Q: What surface of cytidine deaminase does this 88-residue minibinder cover?
The target sequence is: MHPEDWQALHDRLLPEAIAAAASAWCPHSEFPVGAALLTADDRVIRGCNVENVSFGLTNCAERSALFSAISQGLAAGSFKGMLVYAPKVPVISPCGACRQVMLELMALDCPVICVGHDPAATRHWTVGKLLPGAFCEF
The starting binder is: GPEELLENFSEEDLVEIANIILDEKEEAEIVTDETHEQIFQALKDRFPQFASYDKALAYLDAIVEKSELFSYDQLMAMSMQKKWLENQ

The two are predicted to dock like this:
Amino acid sequence: MHPEDWQALHDRLLPEAIAAAASAWCPHSEFPVGAALLTADDRVIRGCNVENVSFGLTNCAERSALFSAISQGLAAGSFKGMLVYAPKVPVISPCGACRQVMLELMALDCPVICVGHDPAATRHWTVGKLLPGAFCEF
Amino acid sequence: GPEELLENFSEEDLVEIANIILDEKEEAEIVTDETHEQIFQALKDRFPQFASYDKALAYLDAIVEKSELFSYDQLMAMSMQKKWLENQ
Repeated sequence: MHPEDWQALHDRLLPEAIAAAASAWCPHSEFPVGAALLTADDRVIRGCNVENVSFGLTNCAERSALFSAISQGLAAGSFKGMLVYAPKVPVISPCGACRQVMLELMALDCPVICVGHDPAATRHWTVGKLLPGAFCEF
Repeated sequence: GPEELLENFSEEDLVEIANIILDEKEEAEIVTDETHEQIFQALKDRFPQFASYDKALAYLDAIVEKSELFSYDQLMAMSMQKKWLENQ
């Protein structure tokens, strides 16, 4: 993917992910995260983290966006990109559970941008690169 | 600054700190004040720098700034611990 393509995706999705993070329900951590998922027809579906006192029931922003997209009838593997934003750290990476859900619902070459409060720390991933060893073991 | 606070920790130490917090929260059926207190004591026992609630908070504030070392789960688990410490 060309640098201009990454920047265009970033600029398209970041405002949506910022807005999504503002909706986070994170009373236990005060650690908001927002995600913006770009659909095949160029819409953006937002997700935010929703916490639970039972830690394993906490739902990450990425899964919120992906589950919403599927519930709205969008096809697995059809998404053109995702951006994940966490304002309180220099950069964020998806957790193992979110990477596993991405492998099921997104194309391996689908871009994933991880953003925090430090633009220099921004990371560019594809779904396949987030779990390269795990992909081979499916 | 935060970097100076962490000068005596290796990256391996920082990951171990994050994993102590994450593992205890994942093993609890429900995260409670007792869970947070057990985590504080476990950190204090393993790393003498975590000698008080105020010190533990200061170190965790600095640690989360090295966010590239951690997964979302680790960052959120540490952030829950930080919020609990702030309220003590």

A: Mostly loops. One stretch of the target runs from Pro27 to Phe31, another from Val89 to Cys95, and a third includes Glu51, Val53 and Ser54, leading into the helical Phe55. The binder meets them with its second and fifth helices and nearby loops. All structures and binding changes here are computed, not measured.

Q: The starting design is our incumbent, the best so far. Its loop residues Glu68 and Phe70 only graze the target's Val91 and Ser93, respectively. Is binding better after E68Q+F70T, or not?

A: Not. It's predicted to be far worse, with no reliable bound arrangement. Such light contacts don't explain that. These residues may help shape the binder's loop, but the two mutations can't be judged separately.

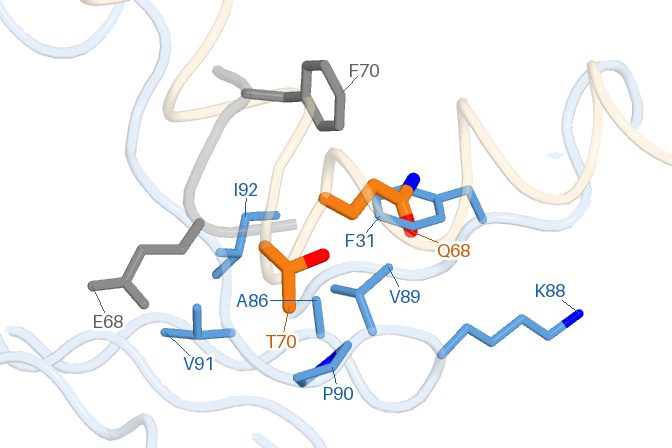
E68Q+F70T overlaid on the incumbent's pose near target Val89, Val91 and Ile92, with old side chains gray, new ones orange and target residues blue. Dashes in these pictures mark polar contacts in a single prediction; the text goes by what most predictions agree on, which may be fewer bonds.

Q: The binder's Glu26 rests against target Phe55, and its Asp73 against target Cys95. How does E26Y+D73M alter the way it recognises the target?

A: Predicted recognition worsens sharply, and the binder finds no convincing placement. Both mutations remove a negative charge and add bulk, so crowding is possible, though either could be responsible.

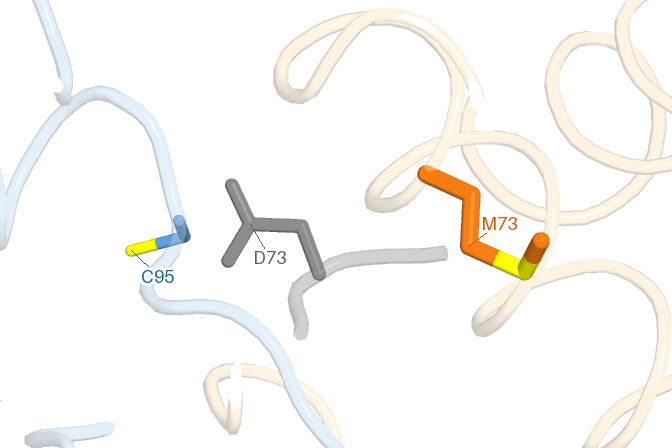
D73M beside target Cys95, overlaid on the incumbent's pose.

Q: Binder Tyr72, in the fifth helix, touches the target's Phe31, Val33, Cys60, Ile92 and Cys95, and makes a backbone-to-backbone hydrogen bond with Ser93. Consider Y72F. Does it raise, lower, or preserve binding?

A: Lowers it greatly, in the prediction, leaving no dependable complex. Only a hydroxyl is removed, and that group has no identified hydrogen bond to the target here, so the contacts leave the result unexplained.

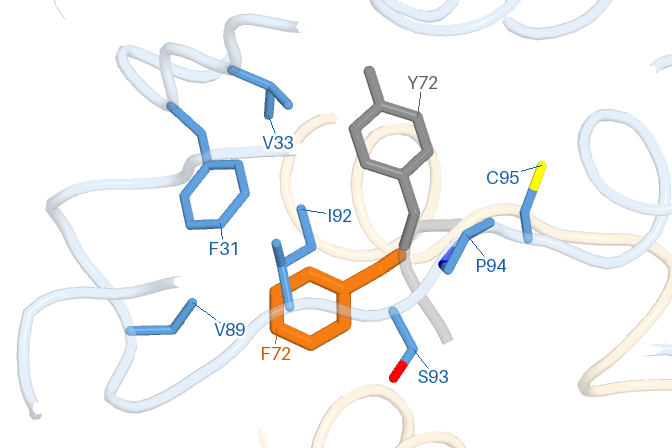
Y72F among target Phe31, Val33, Ile92, Ser93 and Cys95.

Q: Binder Ser67 lies against target Val89 and hydrogen-bonds to the backbone of Val91, while binder Ser79 touches target Ser29 and Phe31. What would you expect from S67Y+S79I?

A: Expect much weaker binding, likely. The model settles on no clear pose. Tyrosine may be unable to keep the short serine's hydrogen bond, or the branched isoleucine may fit its helix poorly. This step can't say which.

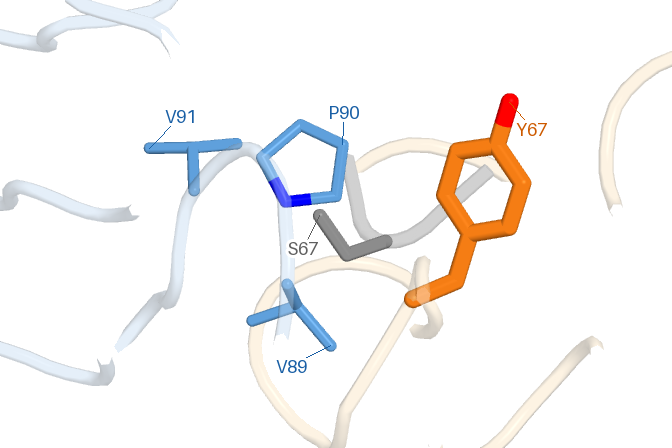
S67Y near target Val89, Pro90 and Val91, overlaid on the incumbent's pose.

Q: Ala77, in the binder's fifth helix, sits against target Phe55. Is it true that A77S would leave binding unaffected?

A: No, predicted binding drops steeply, and the docking becomes uncertain. A hydroxyl probably suits that aromatic face less well than a plain methyl, and serine also favors helices less than alanine does.

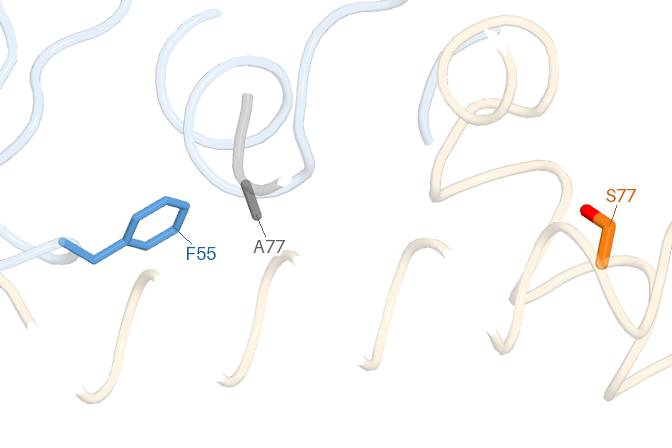
A77S beside target Phe55, overlaid on the incumbent's pose.

Q: Binder Glu26 touches target Phe55, and binder Met76 touches Glu51, Phe55 and Thr58. Could E26L+M76L give a tighter hold?

A: Yes, a tighter hold is predicted, and this becomes the incumbent. Leu26 stays on Phe55, while Leu76 keeps the methionine's partners and adds Phe31. Elsewhere, binder Ser71 meets target Cys95 and binder Tyr72 hydrogen-bonds to Asn49. Binder Ser79 leaves target Ser29, and binder Glu86 no longer sits near the like-charged target Glu30. Leucine plausibly suits the aromatic rings, but the gain belongs to the pair of mutations.

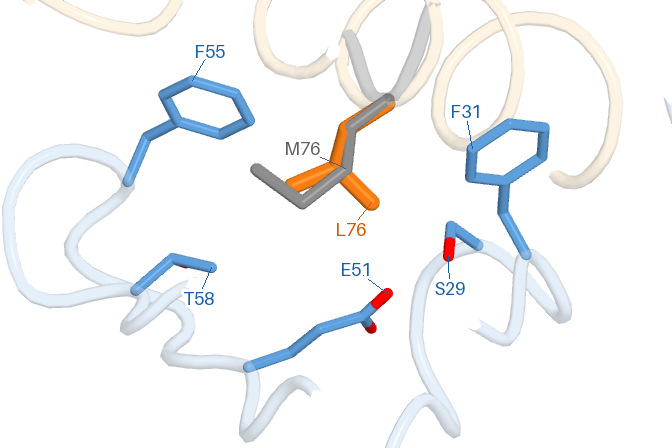
M76L among target Phe31, Glu51, Phe55 and Thr58.

Q: Leu22, in the binder's second helix, leans on target Phe55, and loop residue Ser71 now touches target Cys95. Is binding better after L22K+S71F, or not?

A: Not. The computed result is far worse, without a trustworthy pose. A charge beside Phe55 could be costly, as could a large ring in a serine's space, and their effects aren't separated.

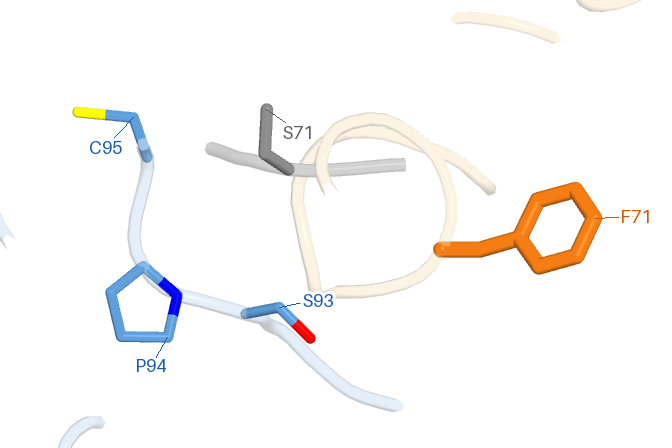
S71F near target Ser93, Pro94 and Cys95, overlaid on the incumbent's pose.

Q: Binder Tyr72 still contacts target Phe31, Val33, Cys60, Ile92 and Cys95, with hydrogen bonds to Asn49 and the Ser93 backbone. How does Y72G alter recognition?

A: Recognition improves in the model, making this the new incumbent. Gly72 keeps only the backbone bond to Ser93. Binder Leu75 gains target Ile92, while Leu76 loses Glu51 and Thr58. The ring is evidently dispensable in this design, and removing it may let the helix settle more comfortably. The contacts don't explain why glycine helps when phenylalanine, in the starting design, does so badly.

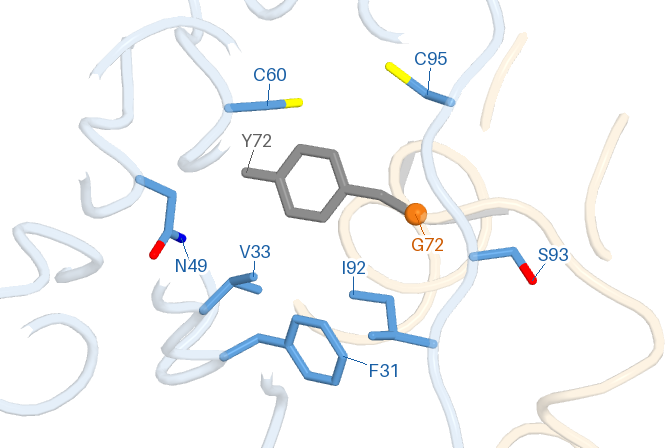
Y72G among target Phe31, Val33, Asn49, Cys60, Ile92, Ser93 and Cys95.

Q: Binder Leu76 now touches target Phe31 and Phe55. Consider L76R. Does it raise, lower, or preserve binding?

A: Preserves it, by prediction, so the incumbent stays. Arg76 keeps both rings, forms a salt bridge with Glu51, and hydrogen-bonds to Thr58 and the Phe55 backbone, while binder Leu75 loses Ile92. The cost of taking a charged group out of water may cancel what the new bonds offer.

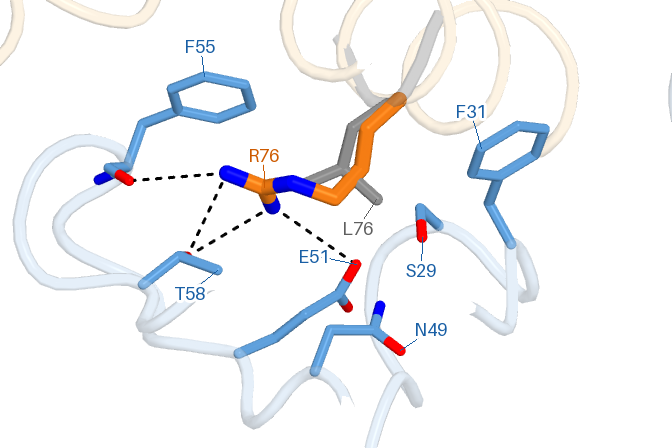
L76R among target Phe31, Glu51, Phe55 and Thr58.

Q: Binder Leu22 has target Phe55 as its partner. What would you expect if L22H were applied?

A: Expect roughly unchanged binding, and the incumbent stands. His22 still lies against Phe55, although binder Leu75 loses Ile92 and Leu76 loses Phe31. Histidine's flat ring can probably cover the phenylalanine about as well as leucine does.

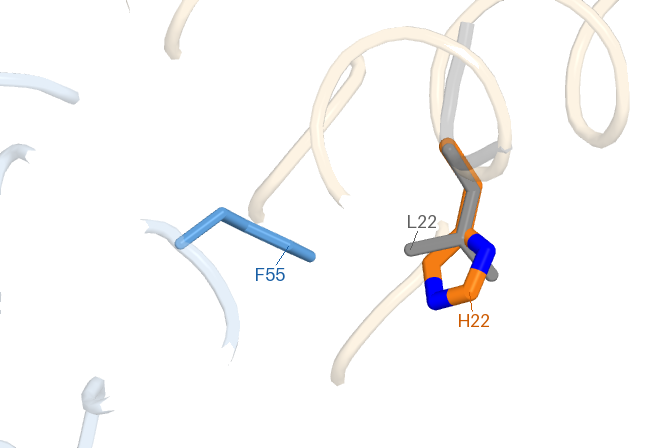
L22H beside target Phe55.

Q: Binder Leu76 contacts target Phe31 and Phe55, and binder Ser79 contacts just Phe31. Is it true that L76R+S79F would leave binding unaffected?

A: No, binding is predicted to rise, and both mutations enter the incumbent. Phe79 spans the target's Ser29, Phe31, Lys88 and Val89. Arg76 touches Phe31, Glu51, Phe55 and Thr58, hydrogen-bonding to Thr58 and the Phe55 backbone, though without the salt bridge. Since L76R alone makes little difference, S79F probably supplies the gain, perhaps with help from the arginine. Its ring seems to bridge two target loops where serine reaches only one.

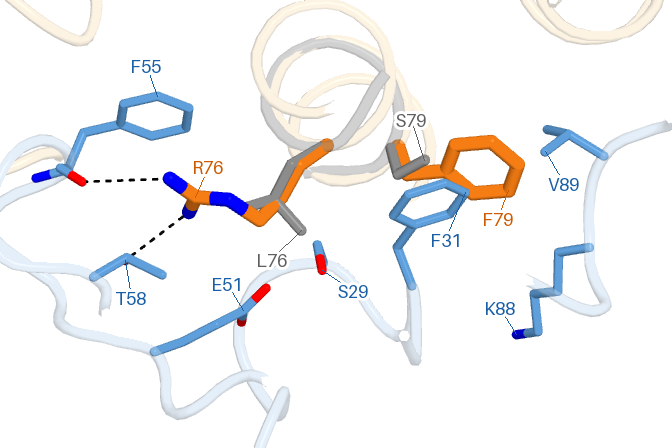
L76R+S79F among target Ser29, Phe31, Glu51, Phe55, Thr58, Lys88 and Val89.

Q: Binder Asp73 lies against target Cys95. Could D73Y give a tighter hold?

A: No, the predicted hold is far looser. Tyr73 keeps Cys95, reaches Phe55 and Cys60, and hydrogen-bonds to the Thr58 backbone, while binder Arg76 loses its own bond to Thr58. Broader contact need not mean a better fit. The ring may crowd the site, or the aspartate's charge may matter. Either would also fit the earlier result with D73M, though that mutation has a companion.

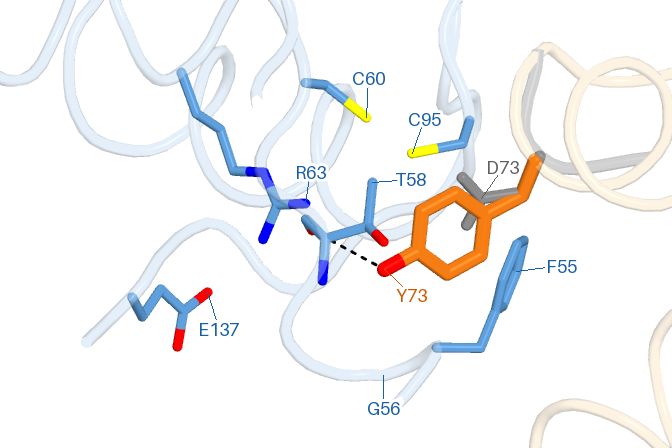
D73Y among target Phe55, Thr58, Cys60 and Cys95.

Q: Binder Arg76 touches target Phe31, Glu51, Phe55 and Thr58, with hydrogen bonds to the latter two. Is binding better after R76N, or not?

A: Not better; it's essentially unchanged in the model, so arginine stays. Asn76 keeps Phe31 and Phe55 and hydrogen-bonds to Ser29 and Glu51 instead. This patch mixes aromatic and polar groups, which may be why leucine, arginine and asparagine each find a workable fit.

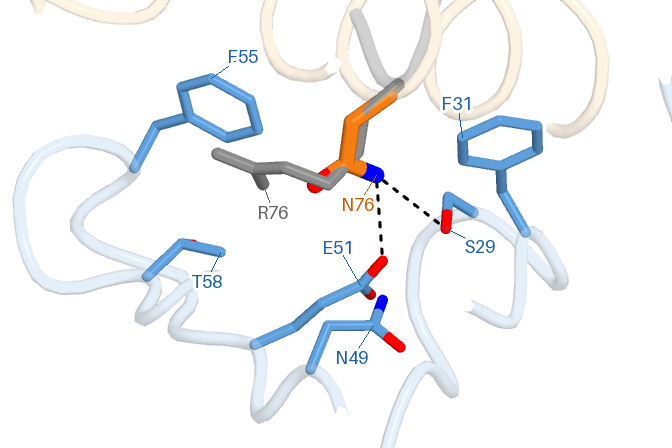
R76N among target Ser29, Phe31, Glu51 and Phe55.

Q: Binder Leu26 rests on target Phe55. How does L26H alter recognition?

A: Predicted recognition is about the same, and leucine is retained. His26 keeps the Phe55 contact. As at position 22, a largely uncharged side chain of moderate size appears sufficient beside that ring.

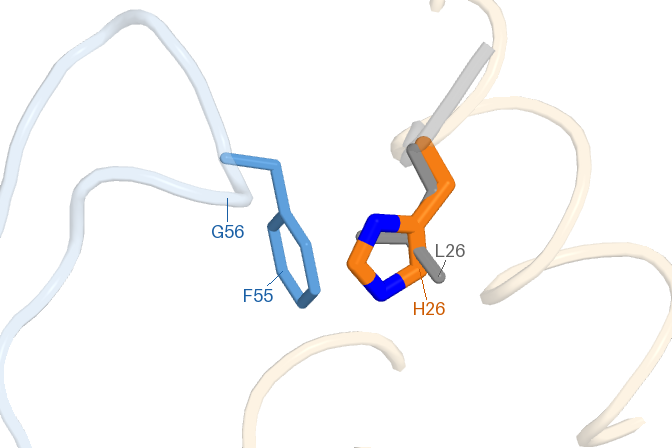
L26H near target Phe55 and Gly56.

Q: Binder Gln74 has no lasting contact with the target, while its neighbor Leu75 touches target Phe31 and Val89. Consider Q74R+L75F. Does it raise, lower, or preserve binding?

A: Lowers it by a wide margin in the prediction, with no well-defined complex. Phenylalanine may be too bulky for the leucine's place, but the added charge at position 74 could also be responsible.

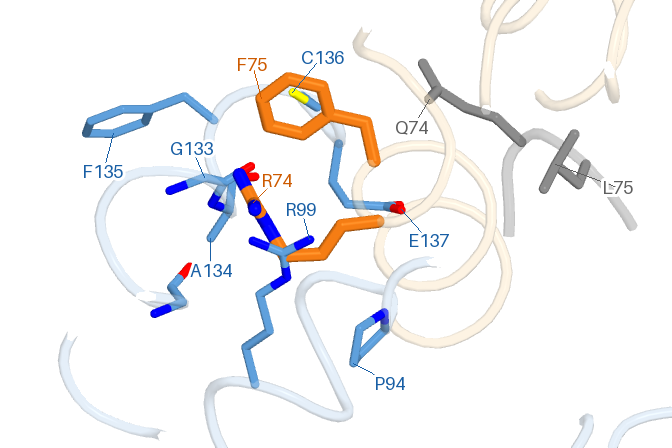
Q74R+L75F overlaid on the incumbent's pose, with target Pro94, Arg99, Phe135 and Glu137.

Q: Binder Leu22 meets target Phe55, and binder Leu75 meets Phe31 and Val89. What would you expect from L22N+L75W?

A: Expect much weaker binding, likely, so the incumbent remains. Asn22 only brushes Phe55. Trp75 keeps the leucine's partners and adds Val91 and Ile92, and binder Phe70 gains a backbone hydrogen bond to Ser93. However, binder Ser67 loses both Val89 and its bond to Val91, and Arg76 loses Phe31. The large ring may displace the binder's loop, while asparagine covers Phe55 poorly. Neither mutation is isolated.

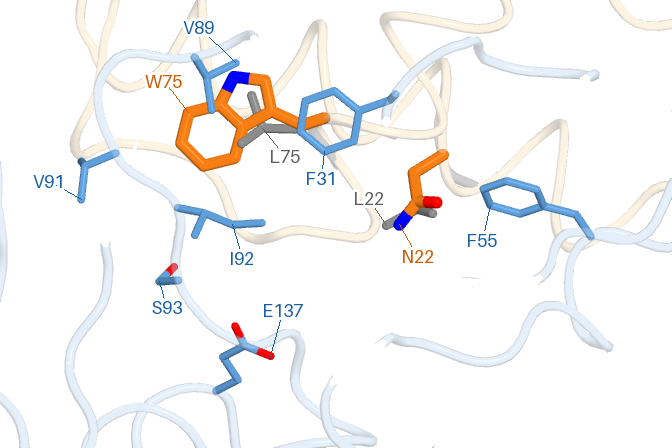
L22N+L75W among target Phe31, Phe55, Val89, Val91 and Ile92.

Q: Which design comes out best overall?

A: The one carrying E26L+Y72G+M76R+S79F, with position 76 passing through leucine on the way. It is predicted to bind far better than the start, and its modelled interface is confident.
Its sequence is: GPEELLENFSEEDLVEIANIILDEKLEAEIVTDETHEQIFQALKDRFPQFASYDKALAYLDAIVEKSELFSGDQLRAMFMQKKWLENQ

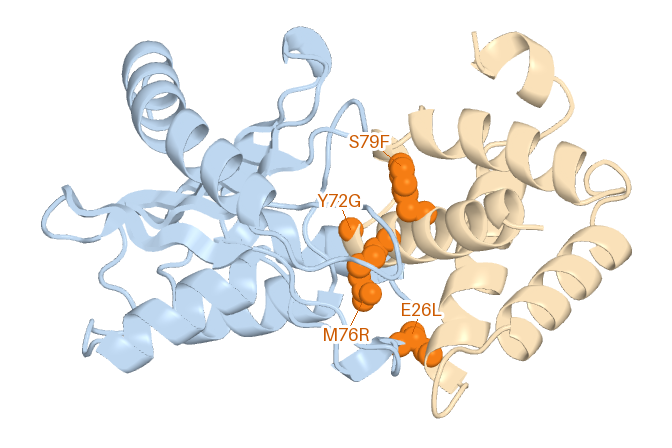
The whole final complex, with the target pale blue, the binder pale orange and side chains that differ from the start as orange spheres.

Q: What does this target want from a binder?

A: The predictions favor surrounding target Phe55 with binder positions 22, 25, 26, 76, 77 and 80. Leucine or histidine serves at 22 and 26, and alanine is preferred to serine at 77. Around target Phe31 and Val89, they favor leucine at 75 and phenylalanine at 79. Position 76 accepts leucine, arginine or asparagine, and extra hydrogen bonds there bring no clear gain.

They also favor glycine at 72, which keeps the backbone bond to target Ser93, and aspartate at 73 beside Cys95. The best design retains backbone hydrogen bonds from binder Glu29 and Val31 to target Ser54 and Val53, a bond from binder Ser67 to the Val91 backbone, and a salt bridge from binder Lys83 to target Glu30. Of these, only Ser67 is ever mutated, so their individual worth is unknown.

The clearest things to avoid are Y72F, D73Y and A77S, each sharply unfavorable alone in the model. Large rings at 67, 71 and 75, lysine or asparagine at 22, and changes at 68 and 70 also deserve caution, though that evidence comes only from paired mutations.